Redesigning a helical minibinder against a Sphingomonas VOC domain protein

The surface covered by the binder was a patch of β-strands and adjoining loops, where nonpolar side chains lay beside positively charged ones. It belonged to a VOC domain-containing protein from Sphingomonas, and the binder was a helical protein of 85 residues. All structures and outcomes described here were computed, and none was measured.

Target sequence: MAVQLSKPQIDVGMIATDIEHALRFYRDLLGFVEVGEVDLPGICHIRRLQCGETIFRIVVPAAVPDQRAHTGAYDAETGLRYLTLTVTNLAEIVASAQAAGYPVPFPPKELRPGVMSAQIADGQGVTVELMQIEPQP

Starting binder sequence: SFEEAFKALSPDNQDMFQMSNMTLQAFKNGLVKDIERKRKLLEALEAVLKDLIKKIAGNKIMVKAAKEMLKQNEKLMKEFYKAQQ

This is the structural model for those sequences.
């Protein structure tokens, strides 16, 4: 039996160790809207962000994990390694990410007429694919 | 119903409830192996649940659920300290 969604989107949780670094990328650079903050002392700290209809939670455990996500190419390890944002300001986002010192593994390129693509990295193991699709008249 | 009572919580209190439950279940299912980590988590979860119960005091169904989690946590703490003697 397949899932029957009562909410029409996937929400995402990211485990982080450096909350300020994660917020600089997702909130300050990408513009995800901060919609909540919850502290469970001795367990974890949660910052809840929103991108469109998706809730993106950054969770910082009190017990610091020993393992860190691989920060290289998105396809260098298995698992969930990237997110895709379809945007209208791809070039501006990439320029801002580059100016802030974030990796740009795939600079802006037109994959086919009217479709631009790029990849930036959050420095914490996540690649963010940006897509920009021109409206067709 | 329980679903309606949960949805009536603020989003922050929903997260606090959900994460508390996930932490308790991870402990009960043997997913926490380190003895010092077990102690720290049980003590932290007790404090978190007491705080949550205060924050949701107007929601009788969810208070009952949080109190049941607190009771389970206290039982696990008692069993943990007994095993350390």
């Amino acid at each position: 039996m397949a899932v029957q969604l009562s909410k029409p989107q996937i929400d995402v949780g990211m485990i982080a160790t450096d909350i300020e670094h994660a917020l600089r990328f997702y909130r300050d650079l990408l513009g995800f809207v901060e919609v909540g903050e919850v502290d469970l002392p001795g367990i974890c700290h949660i910052r809840r962000l929103q991108c469109g209809e998706t809730i993106f939670r950054i969770v910082v455990p009190a017990a610091v994990p020993d393992q860190r996500a691989h920060t290289g190419a998105y396809d260098a390890e298995t698992g969930l390694r990237y997110l895709t944002l379809t945007v209208t300001n791809l070039a501006e986002i990439v320029a801002s990410a580059q100016a802030a010192g974030y990796p740009v593994p795939f600079p802006p390129k037109e994959l086919r007429p009217g479709v631009m693509s790029a990849q930036i990295a959050d420095g914490q193991g996540v690649t963010v694919e940006l897509m920009q699709i021109e409206p067709q008249p | 119903s329980f679903e309606e009572a949960f949805k009536a919580l603020s989003p922050d209190n929903q997260d606090m409830f959900q994460m508390s439950n996930m932490t308790l279940q991870a402990f009960k299912n043997g997913l926490v192996k380190d003895i010092e980590r077990k102690r720290k988590l049980l003590e932290a979860l007790e404090a978190v649940l007491k705080d949550l119960i205060k924050k949701i005091a107007g929601n009788k169904i969810m208070v009952k659920a949080a109190k049941e989690m607190l009771k389970q946590n206290e039982k696990l703490m008692k069993e943990f300290y007994k095993a350390q003697q």

In the starting model, binder helix 2 lay against the strands, with Asp12 and Asp15 facing the target's arginines and Met16 and Met19 covering nonpolar residues. Helix 3 met the target's loop at Gly42 and the neighboring Leu40 and Ile43. Every mutation below was made in the binder, and each variant was built from, and compared with, the best design so far.

Step 1. The first mutations were Asp12Glu, Asp15Glu and Met19Ile, all in helix 2. Asp12 had touched target Val38 and formed a salt bridge with Arg48, Asp15 had paired with Arg48 and Arg57, and Met19 had rested against Leu40, Cys44 and Ile46. The calculation disfavored the variant. Glu15 kept its salt bridges and reached Ile46, but Glu12 no longer paired with Arg48, Ile19 lost Ile46, and binder Val48 lost target Ile43. Preserving charge and nonpolar character was apparently not enough when side-chain length and branching changed.

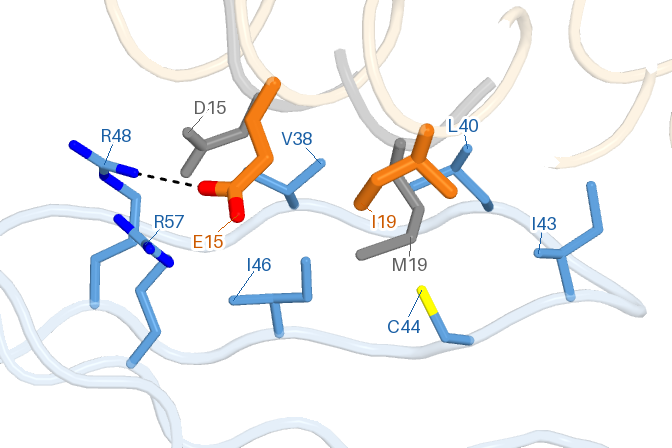
Asp15Glu and Met19Ile near target Leu40, Cys44, Ile46, Arg48 and Arg57, with old side chains in gray, new ones in orange and target residues in blue. Only one of the repeated predictions is pictured each time, with dashes for its possible hydrogen bonds; the discussion ignores those that don't recur across predictions.

Step 2. Lys64Ala shortened a helix 4 residue that had no lasting contact with the target. The calculation was essentially indifferent, and the starting design was retained. Ala64 made no contact either, suggesting that this lysine contributed little to predicted binding.

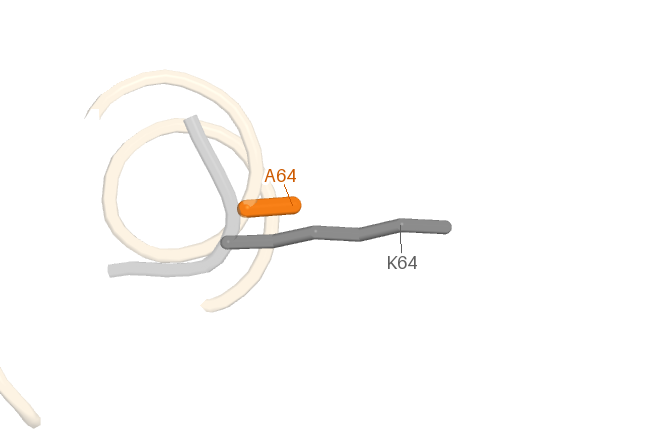
Lys64Ala, with no target residue near enough to be drawn.

Step 3. Arg37Lys, in helix 3, replaced a residue that only grazed target Ala63. The variant came out about level with the starting design and was not kept. Lys37 preserved the positive charge but had no steady partner, so the marginal contact seemed dispensable.

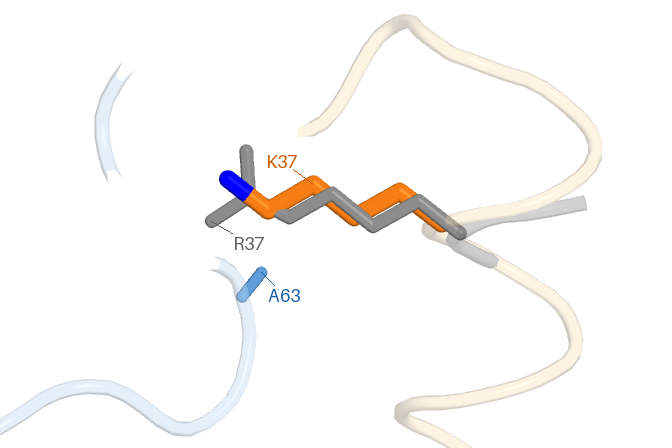
Arg37Lys beside target Ala63.

Step 4. Phe27Leu altered a helix 2 residue with no steady target contact. It was strongly disfavored by the calculation, which could no longer place the binder with confidence. The contacts offered no explanation for this.

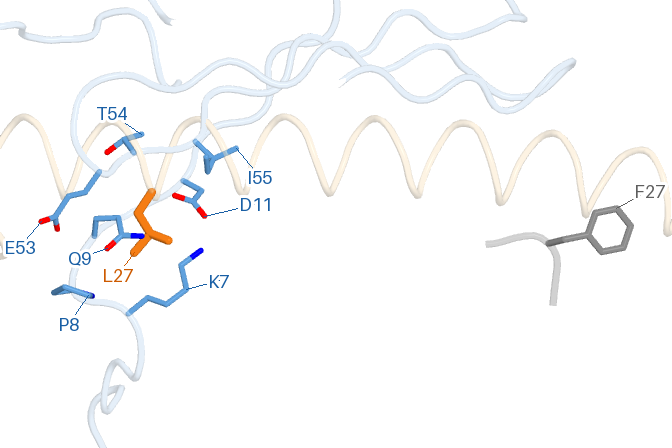
Phe27Leu, superimposed on the earlier pose, with target Lys7, Pro8, Gln9, Asp11 and Glu53 to Ile55.

Step 5. Pro11Glu, Asp12Trp and Met19Tyr were introduced together. Pro11 had brushed target Arg48, Asp12 had engaged Val38 and Arg48, and Met19 had covered Leu40, Cys44 and Ile46. The calculation strongly disfavored this combination, and no reliable binding geometry emerged. Tryptophan cannot form the aspartate's salt bridge, and tyrosine would bring a hydroxyl to a largely nonpolar patch. Either might have contributed.

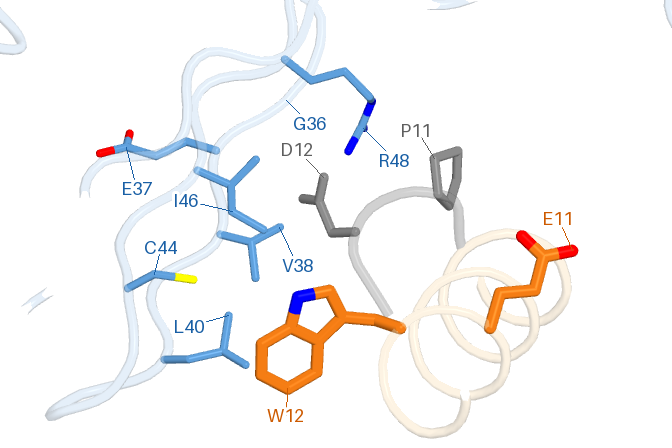
Asp12Trp and Pro11Glu, overlaid on the earlier pose, near target Gly36 to Val38, Leu40 and Arg48.

Step 6. Met16Arg and Met19Phe were combined with Lys64Ala. Met16 had touched target Leu40, Met19 had lain on Leu40, Cys44 and Ile46, and Lys64 was away from the interface. This variant was favored by the calculation and became the best design so far, carrying all three mutations forward. Arg16 spanned Val38 and Leu40, plausibly using the hydrocarbon portion of its long side chain. Phe19 gave up Leu40 and Cys44, kept Ile46, and reached Arg57 and Val59, where a flat ring could suit both the nonpolar residues and the arginine. Since Lys64Ala alone had been neutral, the gain probably came from helix 2, although it could not be divided between positions 16 and 19.

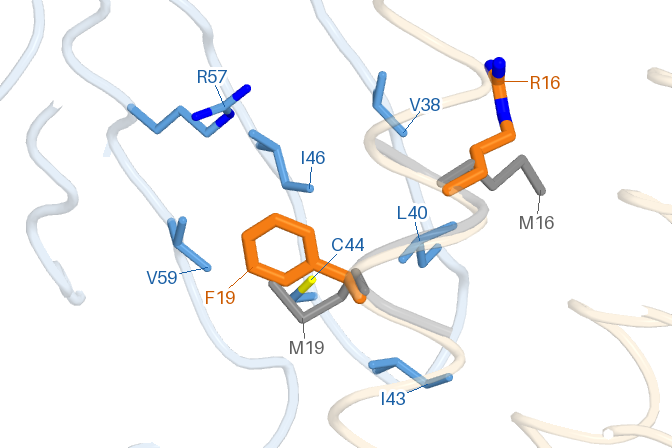
Met19Phe and Met16Arg against target Val38, Leu40, Ile46, Arg57 and Val59.

Step 7. The next mutations were Asp15Gly, Arg16His and Ala44Ser. Asp15 had formed salt bridges with target Arg48 and Arg57, Arg16 had covered Val38 and Leu40, and Ala44 had sat against Gly42. The variant was heavily disfavored, and its position on the target was uncertain. Asp15Gly was a plausible cause, because glycine removes the charge and tends to destabilize a helix, but the other mutations could not be excluded.

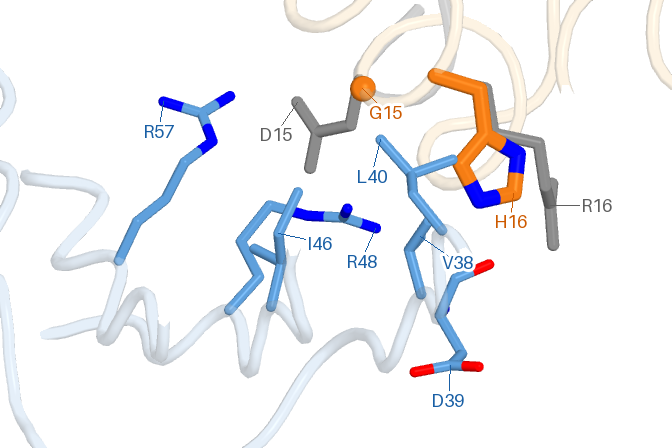
Arg16His and Asp15Gly, placed in the earlier pose, near target Val38, Leu40, Ile46, Arg48 and Arg57.

Step 8. Glu46Asp shortened an acidic side chain in helix 3 that did not engage the target. The calculation showed no clear preference, and the step 6 design stood. Asp46 also stayed out of the interface, which probably explained the tolerance.

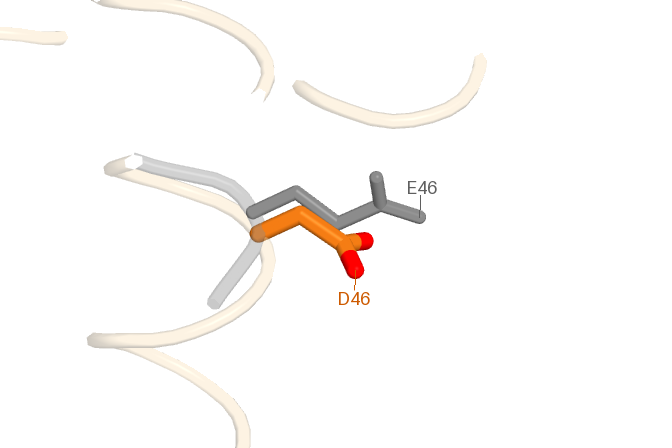
Glu46Asp, with no target residue within drawing range.

Step 9. Asp12Ser and Asp15Leu were tested with Leu45Ile. The aspartates had supplied the salt bridges to target Arg48 and Arg57, while Leu45 had leaned on Ile43. The calculation disfavored the variant by a wide margin and found no dependable pose. Leaving both arginines without their acidic partners was the likeliest reason, though a β-branched residue in helix 3 may have added to the cost.

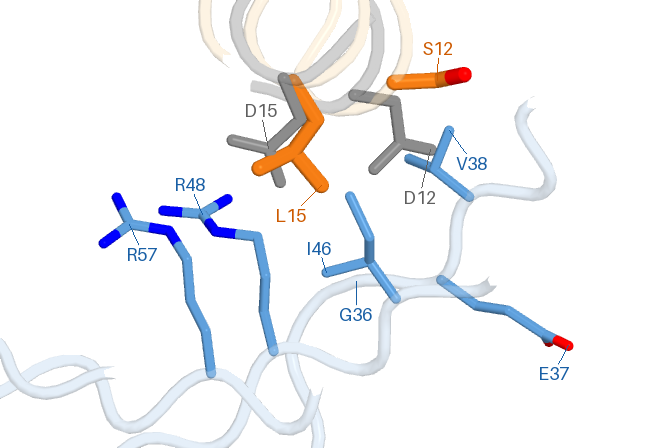
Asp15Leu and Asp12Ser near target Val38, Ile46, Arg48 and Arg57.

Step 10. Asp12Asn was accompanied by Ser20Trp and Leu41Trp. Asp12 had contacted target Val38 and Arg48, Ser20 had just reached Leu40, and Leu41 had skimmed Gly42 and Ile43. This set was strongly disfavored, with no well-defined complex. Asparagine has the shape of aspartate without its charge, so the salt bridge would have been forfeited. The tryptophans may also have crowded the interface.

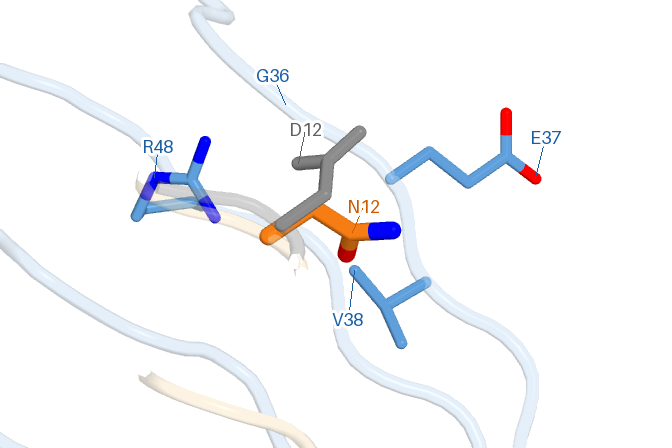
Asp12Asn, superimposed on the earlier pose, beside target Gly36, Glu37, Val38 and Arg48.

Step 11. Phe19Tyr, Leu41Phe and Leu45Tyr were made together. Phe19 had rested on target Ile46, Arg57 and Val59, Leu41 had lightly touched Gly42 and Ile43, and Leu45 had met Ile43. The calculation came out strongly against the variant. Tyr19 kept the same neighbors, and Phe41, Tyr45 and binder Thr23 all contacted Ile43, while Val48 lost it. The contacts did not readily account for so large a decline. Crowding around Ile43 and a poorly accommodated hydroxyl at position 19 were both possibilities.

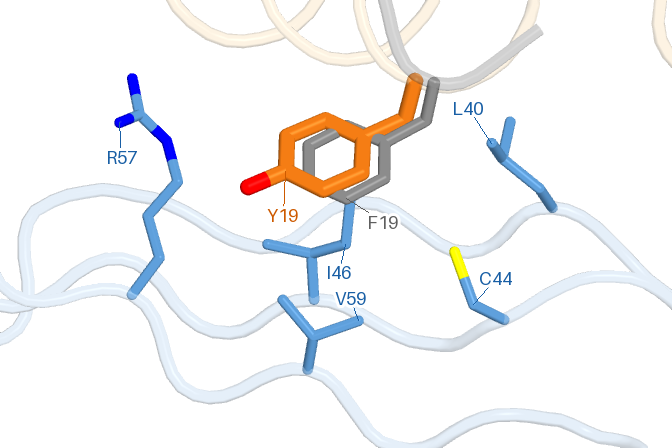
Phe19Tyr among target Leu40, Cys44, Ile46, Arg57 and Val59.

Step 12. Ser10Thr, in a binder loop, was combined with Phe27Leu and Arg37Lys. Neither Ser10 nor Phe27 had a steady target contact, and Arg37 only grazed Ala63. The calculation favored the variant, which became the best design so far with all three mutations. Lys37 now settled against Ala63, while Thr10 and Leu27 remained without steady partners. The new contact may have helped, but no mutation could be credited individually. In the starting design Arg37Lys had been neutral and Phe27Leu strongly disfavored, so their effects appeared to depend on the rest of the sequence.

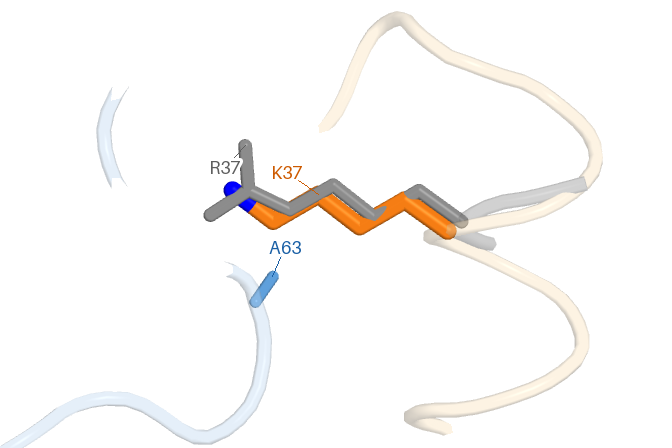
Arg37Lys next to target Ala63.

Step 13. Arg16Ala, Leu41Phe and Ala44His followed. Arg16 had covered target Val38 and Leu40, Leu41 now lay against Ile43, and Ala44 faced Gly42. This variant was disfavored by the calculation. Ala16 scarcely reached Val38 and Leu40, Phe41 kept Ile43, His44 spread across Pro41, Gly42 and Ile43, and binder Val48 lost Ile43. Extra contact at the loop seemingly failed to make up for thinner coverage of the strand, or was itself unhelpful.

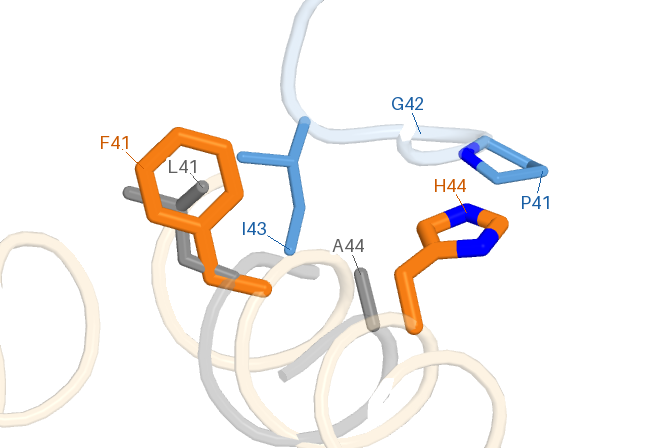
Ala44His and Leu41Phe beside target Pro41, Gly42 and Ile43.

Step 14. Leu41Ile changed the branching of a side chain that rested on target Ile43. The calculation rated it about the same, and the step 12 design was retained. Ile41 made only glancing contact with Ile43, and binder Leu45 and Val48 lost that residue while Ala44 gained it. The exact arrangement around Ile43 thus seemed flexible, and loss of the Val48 contact alone was unlikely to explain steps 1, 11 and 13.

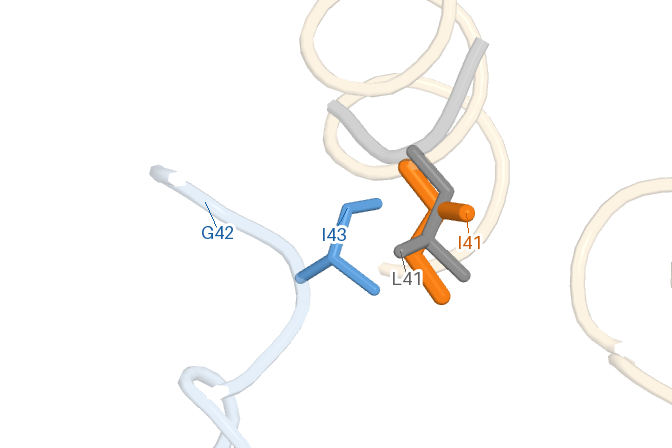
Leu41Ile near target Gly42 and Ile43.

Step 15. Pro11Glu and Val48Trp were combined with Arg16Met, a return to the original residue. Pro11 had brushed target Arg48, Arg16 had spanned Val38 and Leu40, and binder Val48 had fitted against Leu40 and Ile43. The variant was strongly disfavored and could not be positioned reliably. Methionine had been compatible with the starting interface, so suspicion fell more on the bulk of Trp48 or on Pro11Glu, which had also been present in step 5.

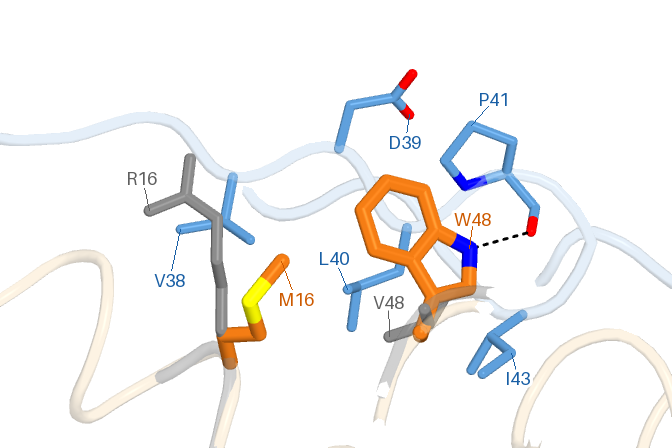
Val48Trp and Arg16Met near target Val38 to Pro41 and Ile43.

Step 16. Ala5Gly removed a methyl group from helix 1, at a position with no steady target contact. The calculation favored it, and it was kept. Gly5 made no steady contact either, so the gain had no evident explanation at the interface.

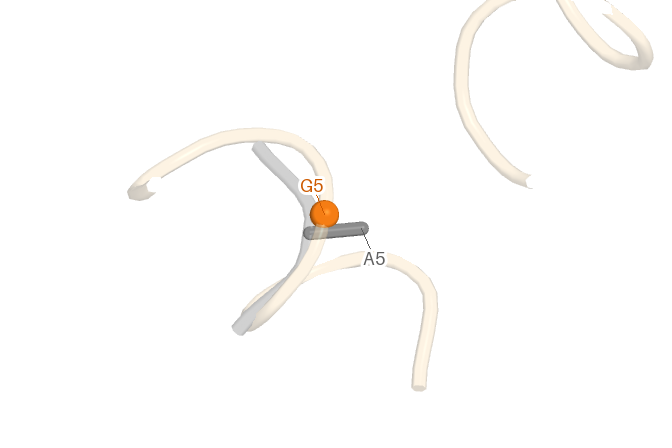
Ala5Gly, with no target residue close enough to appear.

The step 16 design was the best overall. It carried Ala5Gly, Ser10Thr, Met16Arg, Met19Phe, Phe27Leu, Arg37Lys and Lys64Ala, had a confidently modelled interface, and was strongly favored over the start.

Final binder sequence: SFEEGFKALTPDNQDRFQFSNMTLQALKNGLVKDIEKKRKLLEALEAVLKDLIKKIAGNKIMVAAAKEMLKQNEKLMKEFYKAQQ

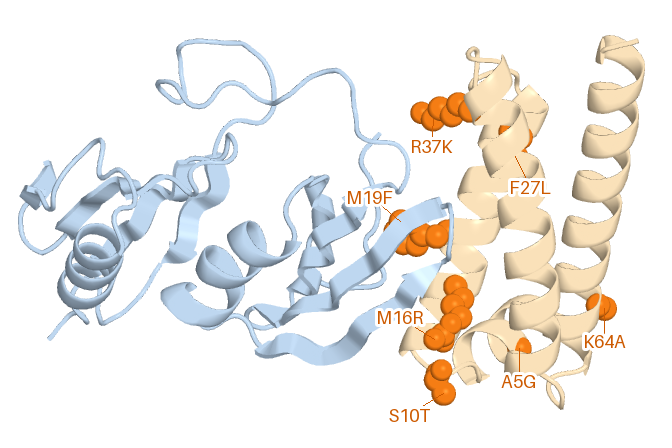
The final complex, with the target in pale blue, the binder in pale orange and side chains that differ from the start as orange spheres.

For this target, the predictions favored aspartates at binder positions 12 and 15, the first paired with target Arg48 and the second with Arg48 and Arg57. Every variant that replaced either was disfavored, though always in company with other mutations. Beside them, the preferred combination was a long side chain at position 16, arginine lying across Val38 and Leu40, and phenylalanine at 19, against Ile46, Arg57 and Val59. On helix 3, the predictions favored small or aliphatic residues, with Ala44 against Gly42 and Leu41, Leu45 and Val48 around Ile43, while Lys37 met Ala63 at the edge. They argued against removing the acidic charges, placing tyrosine at 19, or putting aromatic rings at 41, 44, 45 and 48, although these too were tested only in combination. Positions without steady contacts, such as 5 and 27, could still shift predicted binding and were best judged within the full sequence.